Mutating a minibinder against a Mycobacterium aquaticum polyketide cyclase / dehydrase and lipid transport protein

Target sequence: MIEIGSRKRNLPAPPHVVFHDLVSPRSAGVRSWLHLLDDEVAPDVLERQESGHVVWSSLWPRRVDARITFELRQGGPGGGTDLRWTLTVDEPAPDESLTGHMRKRINTLIHAKLRYTYGQ

Starting binder, 90 residues: NSVSKKLVFLLMAFVFRKGKLPKERLAKIVEAFLKENGISKEELLDLLKKNKKEMKKYLAKNIPSEKFSEKKFEEFYKKAIETIEKKVPN

Folding the sequences together gives this model.
């Protein structure tokens, strides 16, 4: 298992709210933020620890071995949640094009779509 | 060029977790998997048929117990084989 992407950013919501949104598969299906592409599938929550971490199954039939791990921590003085996503796969790594696509999709879903639901 | 049993079992667990997928969607998932991994339809079917017991054990271990039963596995297996045979291109 190898890491092929990771990004840490603050989300303007408390950890229990972010956690709930990451572990609610039914709300993600037709919900406003989890906008999946035609070649993507809704993730399953493989692991969870309340307001600590969440592990998603792959969104991509092309790489069913992919995992997306979310680590949540209380934000600093500014509040919110410090969220780190980490993308792992089994060897060999996907080519650069697919790797870049997968990273971009996670960033879009989390730091554009989900984040937007918290912002004003 | 030998097909990894682990990778195929990961595919089956992936599909099993989705529950009752339409056959057309199951076929598209399998097609995308085969194309990316350079595996033929025939290689996949052969592996699934020869390793049914081991695959059942893998799914029983890796699927939450409330979602897995021997009956659900048998229904899934039958549907998967039929769908791959009939709806996945060569």
């Amino acid at each position: 298992m190898i890491e092929i992407g990771s990004r840490k950013r603050n989300l303007p919501a408390p950890p229990h709210v972010v956690f709930h949104d990451l572990v609610s598969p039914r709300s993600a299906g037709v919900r406003s933020w989890l906008h999946l592409l035609d070649d993507e599938v809704a993730p399953d929550v493989l692991e969870r620890q309340e307001s600590g971490h969440v592990v998603w199954s792959s969104l991509w039939p092309r790489r069913v071995d992919a995992r997306i791990t979310f680590e949540l921590r209380q934000g600093g003085p500014g509040g919110g949640t410090d969220l780190r996503w980490t993308l792992t796969v089994d060897e060999p790594a996907p080519d650069e094009s697919l790797t870049g696509h997968m990273r971009k999709r996670i960033n879009t879903l989390i730091h554009a779509k989900l984040r937007y639901t918290y912002g004003q | 060029n030998s097909v990894s049993k682990k990778l195929v079992f990961l595919l089956m667990a992936f599909v099993f977790r989705k529950g009752k997928l339409p056959k057309e969607r199951l076929a598209k998932i399998v097609e995308a998997f085969l194309k990316e991994n350079g595996i033929s339809k025939e290689e996949l079917l052969d592996l699934l048929k020869k390793n049914k017991k081991e695959m059942k054990k893998y799914l029983a271990k890796n699927i939450p117990s409330e979602k897995f039963s021997e009956k659900k596995f048998e229904e899934f297996y039958k549907k998967a084989i039929e769908t791959i045979e009939k709806k996945v291109p060569n």

The structures here are models, and every effect on binding is a prediction drawn from them rather than a measurement.

The first variant is I29L, in the binder's second helix, where Ile29 rests against the target's Val41 and Pro61. Set against the starting design, it is predicted to be a much weaker binder. The model finds no dependable placement for it. Leucine is just as hydrophobic but branches farther from the backbone, so shape may matter here.

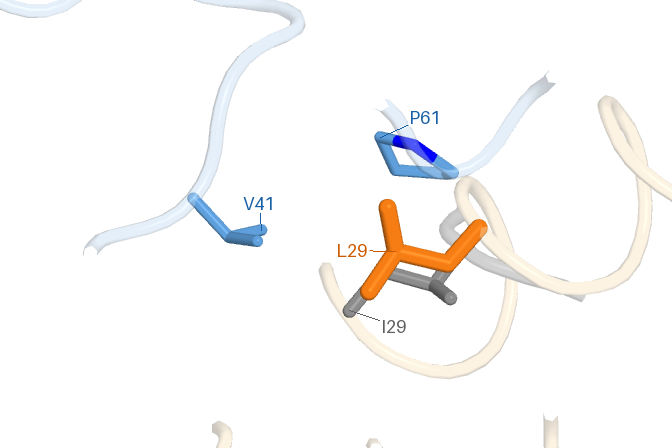
I29L overlaid on the earlier pose near Val41 and Pro61, with the old side chain gray, the new one orange and target residues blue. The close-ups each come from a single predicted structure, whose polar contacts are dashed; a bond that most other predictions lack is treated as absent in the text.

Next is R17E/V30I. Arg17, in the first helix, lies against the target's Asp44 and Leu46, while Val30 has no consistent target contact. Benchmarked against the running best, the variant ranks far lower for predicted binding and has no reliable pose. A glutamate beside Asp44 could be repelled, though the two mutations can't be separated.

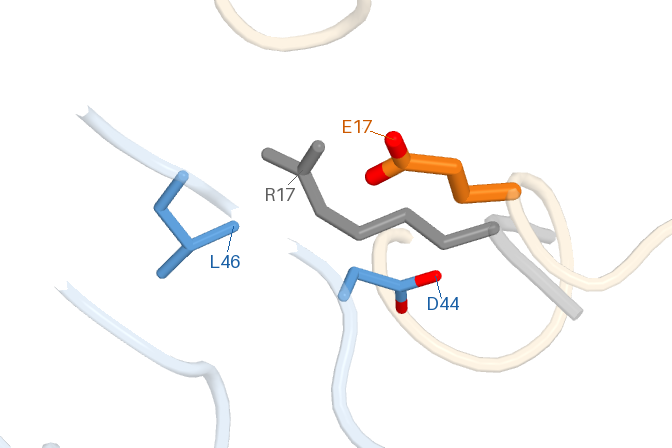
R17E overlaid on the earlier pose, with target Asp44 and Leu46.

F33W enlarges a second-helix aromatic that touches the target's Val64. The computed affinity improves greatly, and this becomes the running best. Trp33 meets the same valine, and its broader ring probably covers that nonpolar side chain more fully. The gain comes even though binder Lys6 loses its salt bridge to Asp90 and binder Leu10 its contact with Asp65.

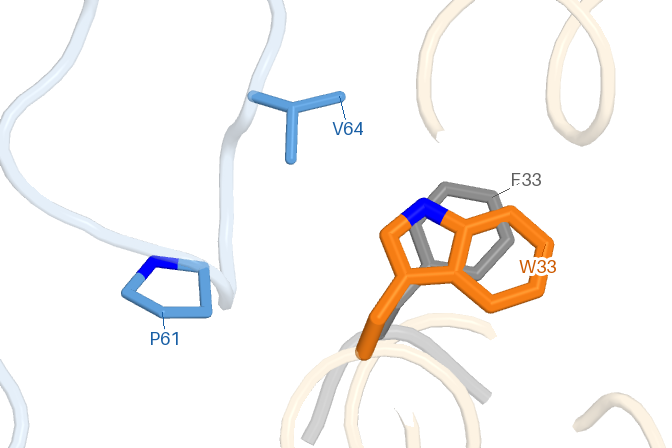
F33W with target Pro61 and Val64.

L10T changes a first-helix leucine that now only grazes the target's Val64 and Asp90. The prediction is affinity-enhancing, so Thr10 is carried forward with Trp33. The threonine sits against the target's Asp65. A small, partly polar side chain plausibly suits this acidic spot better than leucine does.

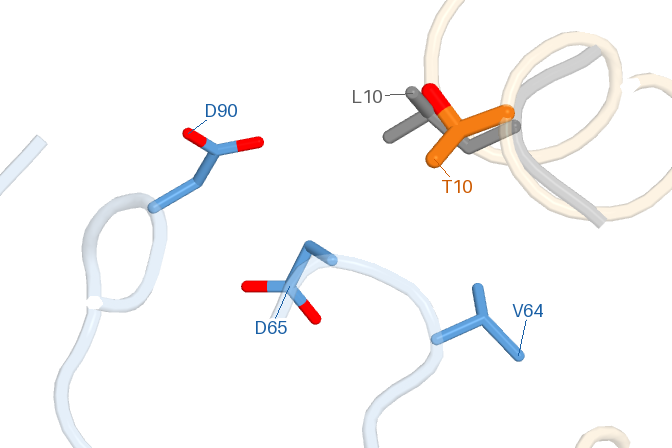
L10T with target Val64, Asp65 and Asp90.

I29L comes up again on this new background, where Ile29 still touches the target's Val41 and Pro61. Modelled engagement of the target wanes. This time there is a pose to inspect, and Leu29 keeps Pro61 but loses Val41. Both results suggest that isoleucine's shape is better for spanning the two.

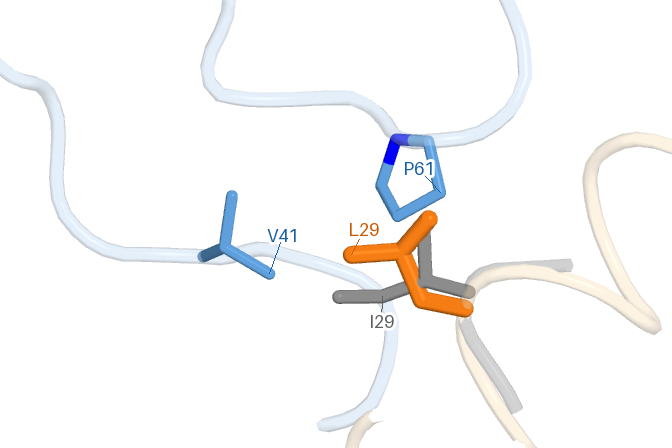
I29L with target Val41 and Pro61.

F14L replaces the first-helix ring that lies across the target's Val41, Ser58 and Val64. Relative to the running best, it is expected to bind far worse. No trustworthy pose emerges. Leucine is likely too small to fill the space between these residues, which lie on separate stretches of loop.

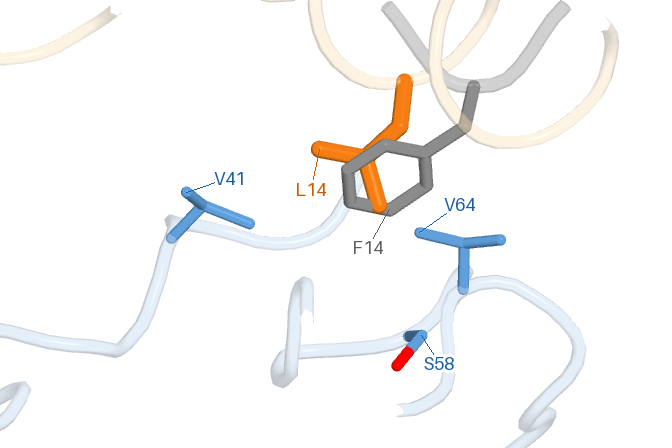
F14L with target Val41, Ser58 and Val64.

In K18V/R25K, the original Lys18 touches the target's Val41, hydrogen-bonds to the Ala42 backbone and forms a salt bridge with Asp44. Arg25, in the second helix, only brushes Glu40 and Val41. Set against the running best, the variant is a much weaker binder in the model. Val18 keeps just a faint touch on Val41. Lys25 hydrogen-bonds to the Glu40 backbone and binder Lys67 pairs with Asp44, but these apparently don't compensate. Losing Lys18 is the likelier cause, though it isn't isolated.

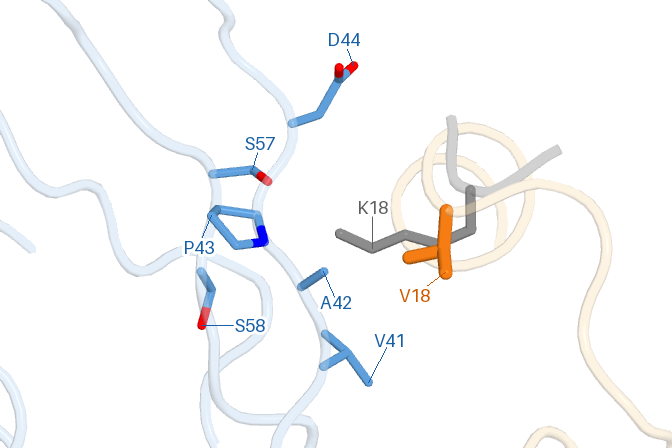
K18V with the target's Val41 to Asp44 stretch, Ser57 and Ser58.

F14W/W33F swaps the two aromatics, Phe14 on the target's Val41, Ser58 and Val64, and Trp33 on Val64. It ranks far below the running best for predicted binding, with no credible placement. The swap undoes the earlier gain at position 33, which could explain the drop without any fault in Trp14.

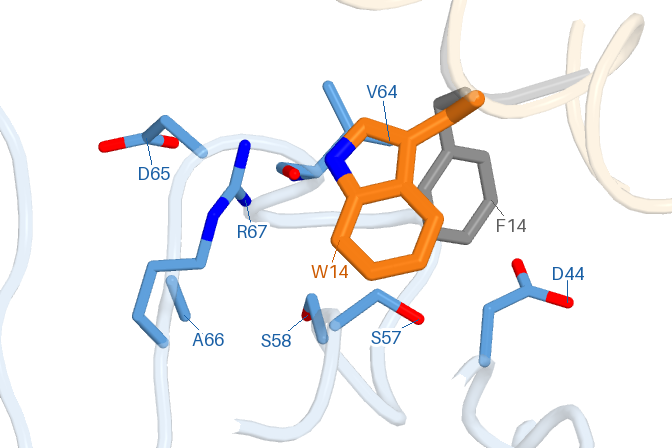
F14W overlaid on the earlier pose, with target residues including Ser58, Val64 and Asp65.

L7A/P22E changes a first-helix leucine and a loop proline, neither in steady contact with the target. The computed affinity improves, and both mutations join the running best. The new residues make no steady contact either, although binder Thr10 now also reaches Val64. The helices may settle a little differently, but the contacts don't really explain the gain, and neither mutation can take the credit alone.

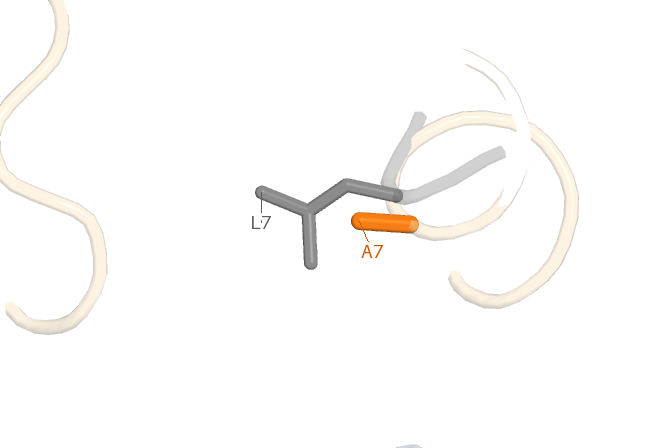
L7A, with no target residue near enough to draw.

Next comes R17K/E36D. Arg17 now rests on the target's Leu46, close to the like-charged Arg67, and Glu36 in the second helix lies along the target's Arg62 and forms a salt bridge with it. The prediction is strongly affinity-reducing, and the pose is too uncertain to read. Both mutations keep the charge but shorten the reach, so charge alone seems insufficient at one or both sites.

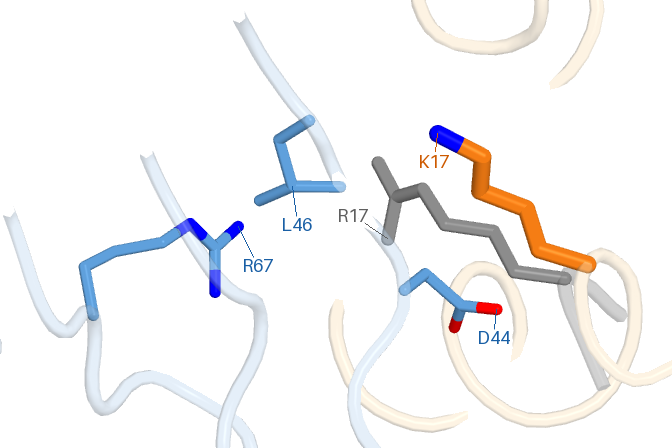
R17K overlaid on the earlier pose, with target Asp44, Leu46 and Arg67.

L11I/R17M alters Leu11, which touches the target's Val64 from the first helix, along with Arg17 on Leu46. Modelled engagement falls sharply, and again no dependable pose appears. Methionine removes the positive charge near the target's Arg67, but any benefit is hidden. The cost could come from losing arginine, from isoleucine's different branching, or from both.

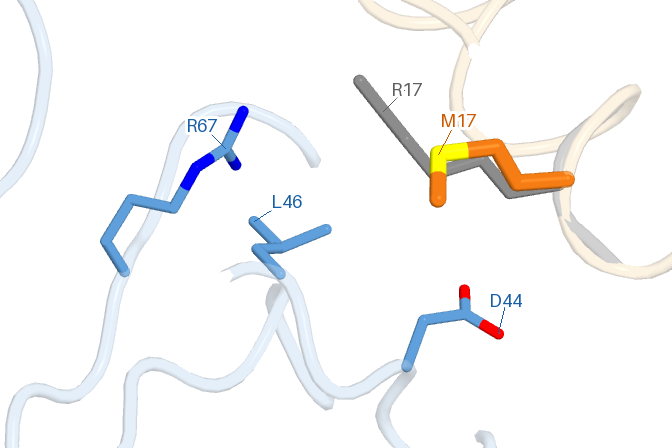
R17M overlaid on the earlier pose, with target Asp44, Leu46 and Arg67.

R17A/A32K trims Arg17, the partner of the target's Leu46, and lengthens Ala32, which sits against Pro61 from the second helix. It is expected to bind worse than the running best. The binder adopts a different pose, with Ala17 on the target's Gly119 and Lys32 on His16. Losing the Leu46 contact or crowding Pro61 could each disfavor the original site.

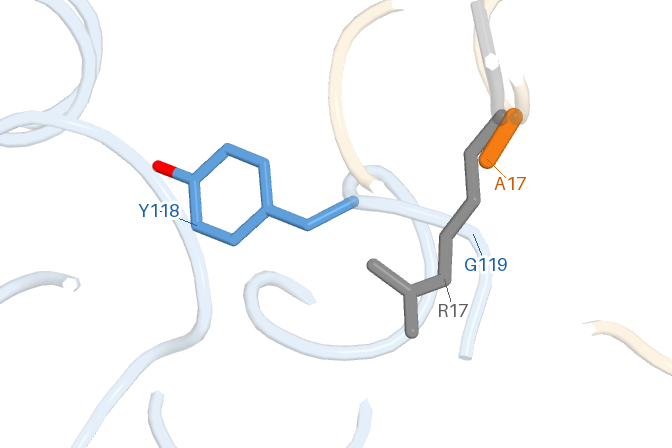
R17A with the old binder overlaid on the new pose, near target Tyr118 and Gly119.

K6Y replaces a first-helix lysine that only skims the target's Asp90. The variant is predicted to be a much weaker binder than the running best. The pose shifts, with Tyr6 against the target's Gly76 and Pro77, while binder Lys18 loses Val41 and Arg17 moves away from Arg67. The ring may favor a competing contact at the expense of the main interface.

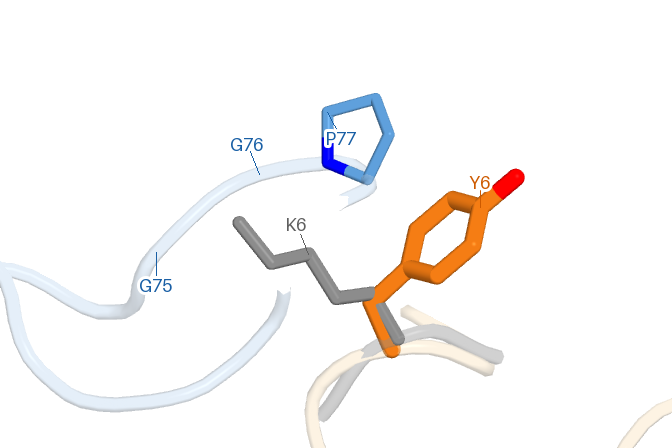
K6Y with the old binder overlaid on the new pose, near target Gly75, Gly76 and Pro77.

F14W now appears alone, replacing the ring on the target's Val41, Ser58 and Val64. It ranks about equally for predicted binding, so the running best keeps Phe14. Trp14 touches Val41, Pro61 and Val64 and hydrogen-bonds to the Ser58 backbone. Binder Lys18 gains a hydrogen bond to Ser57, but Ile29 loses Val41, so the changes may cancel. This points to W33F as the problem in the aromatic swap, although the background has changed since.

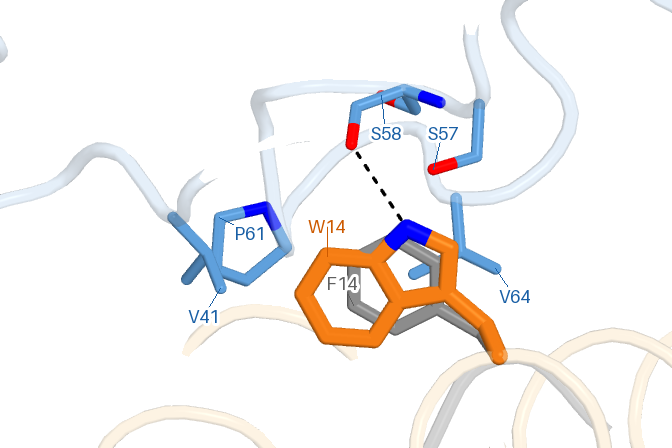
F14W with target Val41, Ser57, Ser58, Pro61 and Val64.

K18P removes the lysine that engages the target's Val41, Ala42 and Asp44. The computed affinity declines steeply. Pro18 has no steady target contact, and proline may also distort the end of the helix. Like valine earlier, it lacks the length and charge to hold this acidic loop.

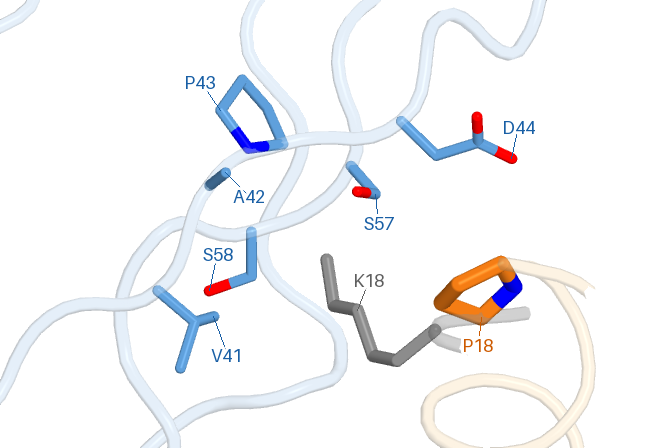
K18P with the target's Val41 to Asp44 stretch, Ser57 and Ser58.

R17A on its own removes the side chain lying on the target's Leu46 near Arg67. The prediction is affinity-reducing. Ala17 loses Leu46 and only grazes Asp44. Arginine's long reach therefore seems worth more than any repulsion from Arg67, which fits the decline in every variant that replaces it.

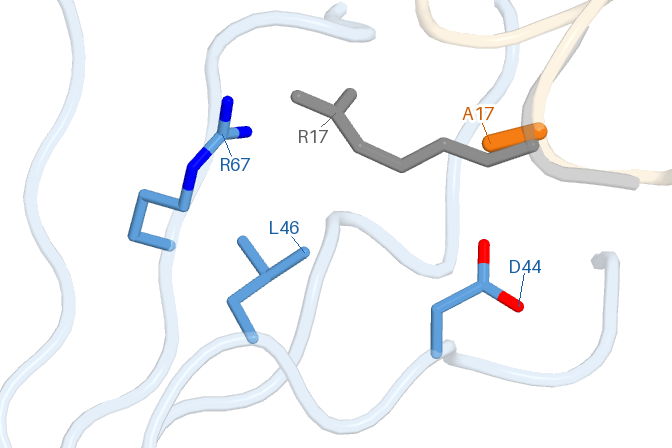
R17A with target Asp44, Leu46 and Arg67.

The overall best carries L7A/L10T/P22E/F33W and is predicted to bind far better than the start, with a confidently modelled interface.

Final sequence: NSVSKKAVFTLMAFVFRKGKLEKERLAKIVEAWLKENGISKEELLDLLKKNKKEMKKYLAKNIPSEKFSEKKFEEFYKKAIETIEKKVPN

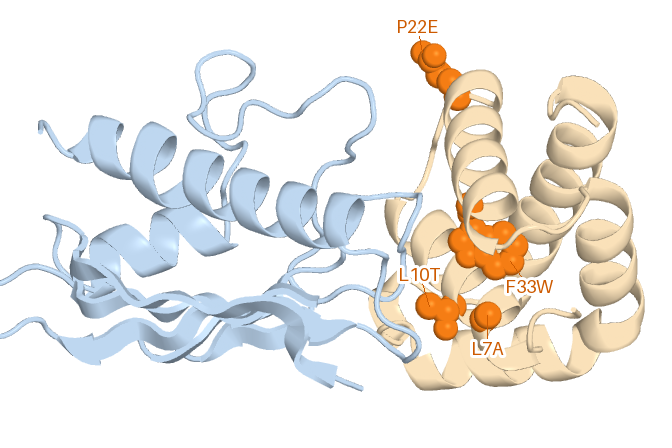
The final complex, target pale blue and binder pale orange, with side chains that differ from the start as orange spheres.

The predictions favor a binder that covers the target's exposed Val41, Pro61 and Val64 with well-fitted hydrophobic side chains. That means tryptophan at binder position 33, phenylalanine or tryptophan at 14 and isoleucine at 29. Leu11 and Ala32 complete the patch, though neither is tested alone.

Around that patch, the models favor Lys18 for the target's Ala42 backbone and Asp44, Arg17 for Leu46, and a small Thr10 beside Val64 and Asp65. Binder Glu36 pairs with Arg62 and Arg25 bonds to the Glu40 backbone, but their individual worth is unresolved, as is that of Ala7 and Glu22 away from the interface. The predictions argue against smaller side chains at 14, 17, 18 or 33, leucine at 29 and tyrosine at 6.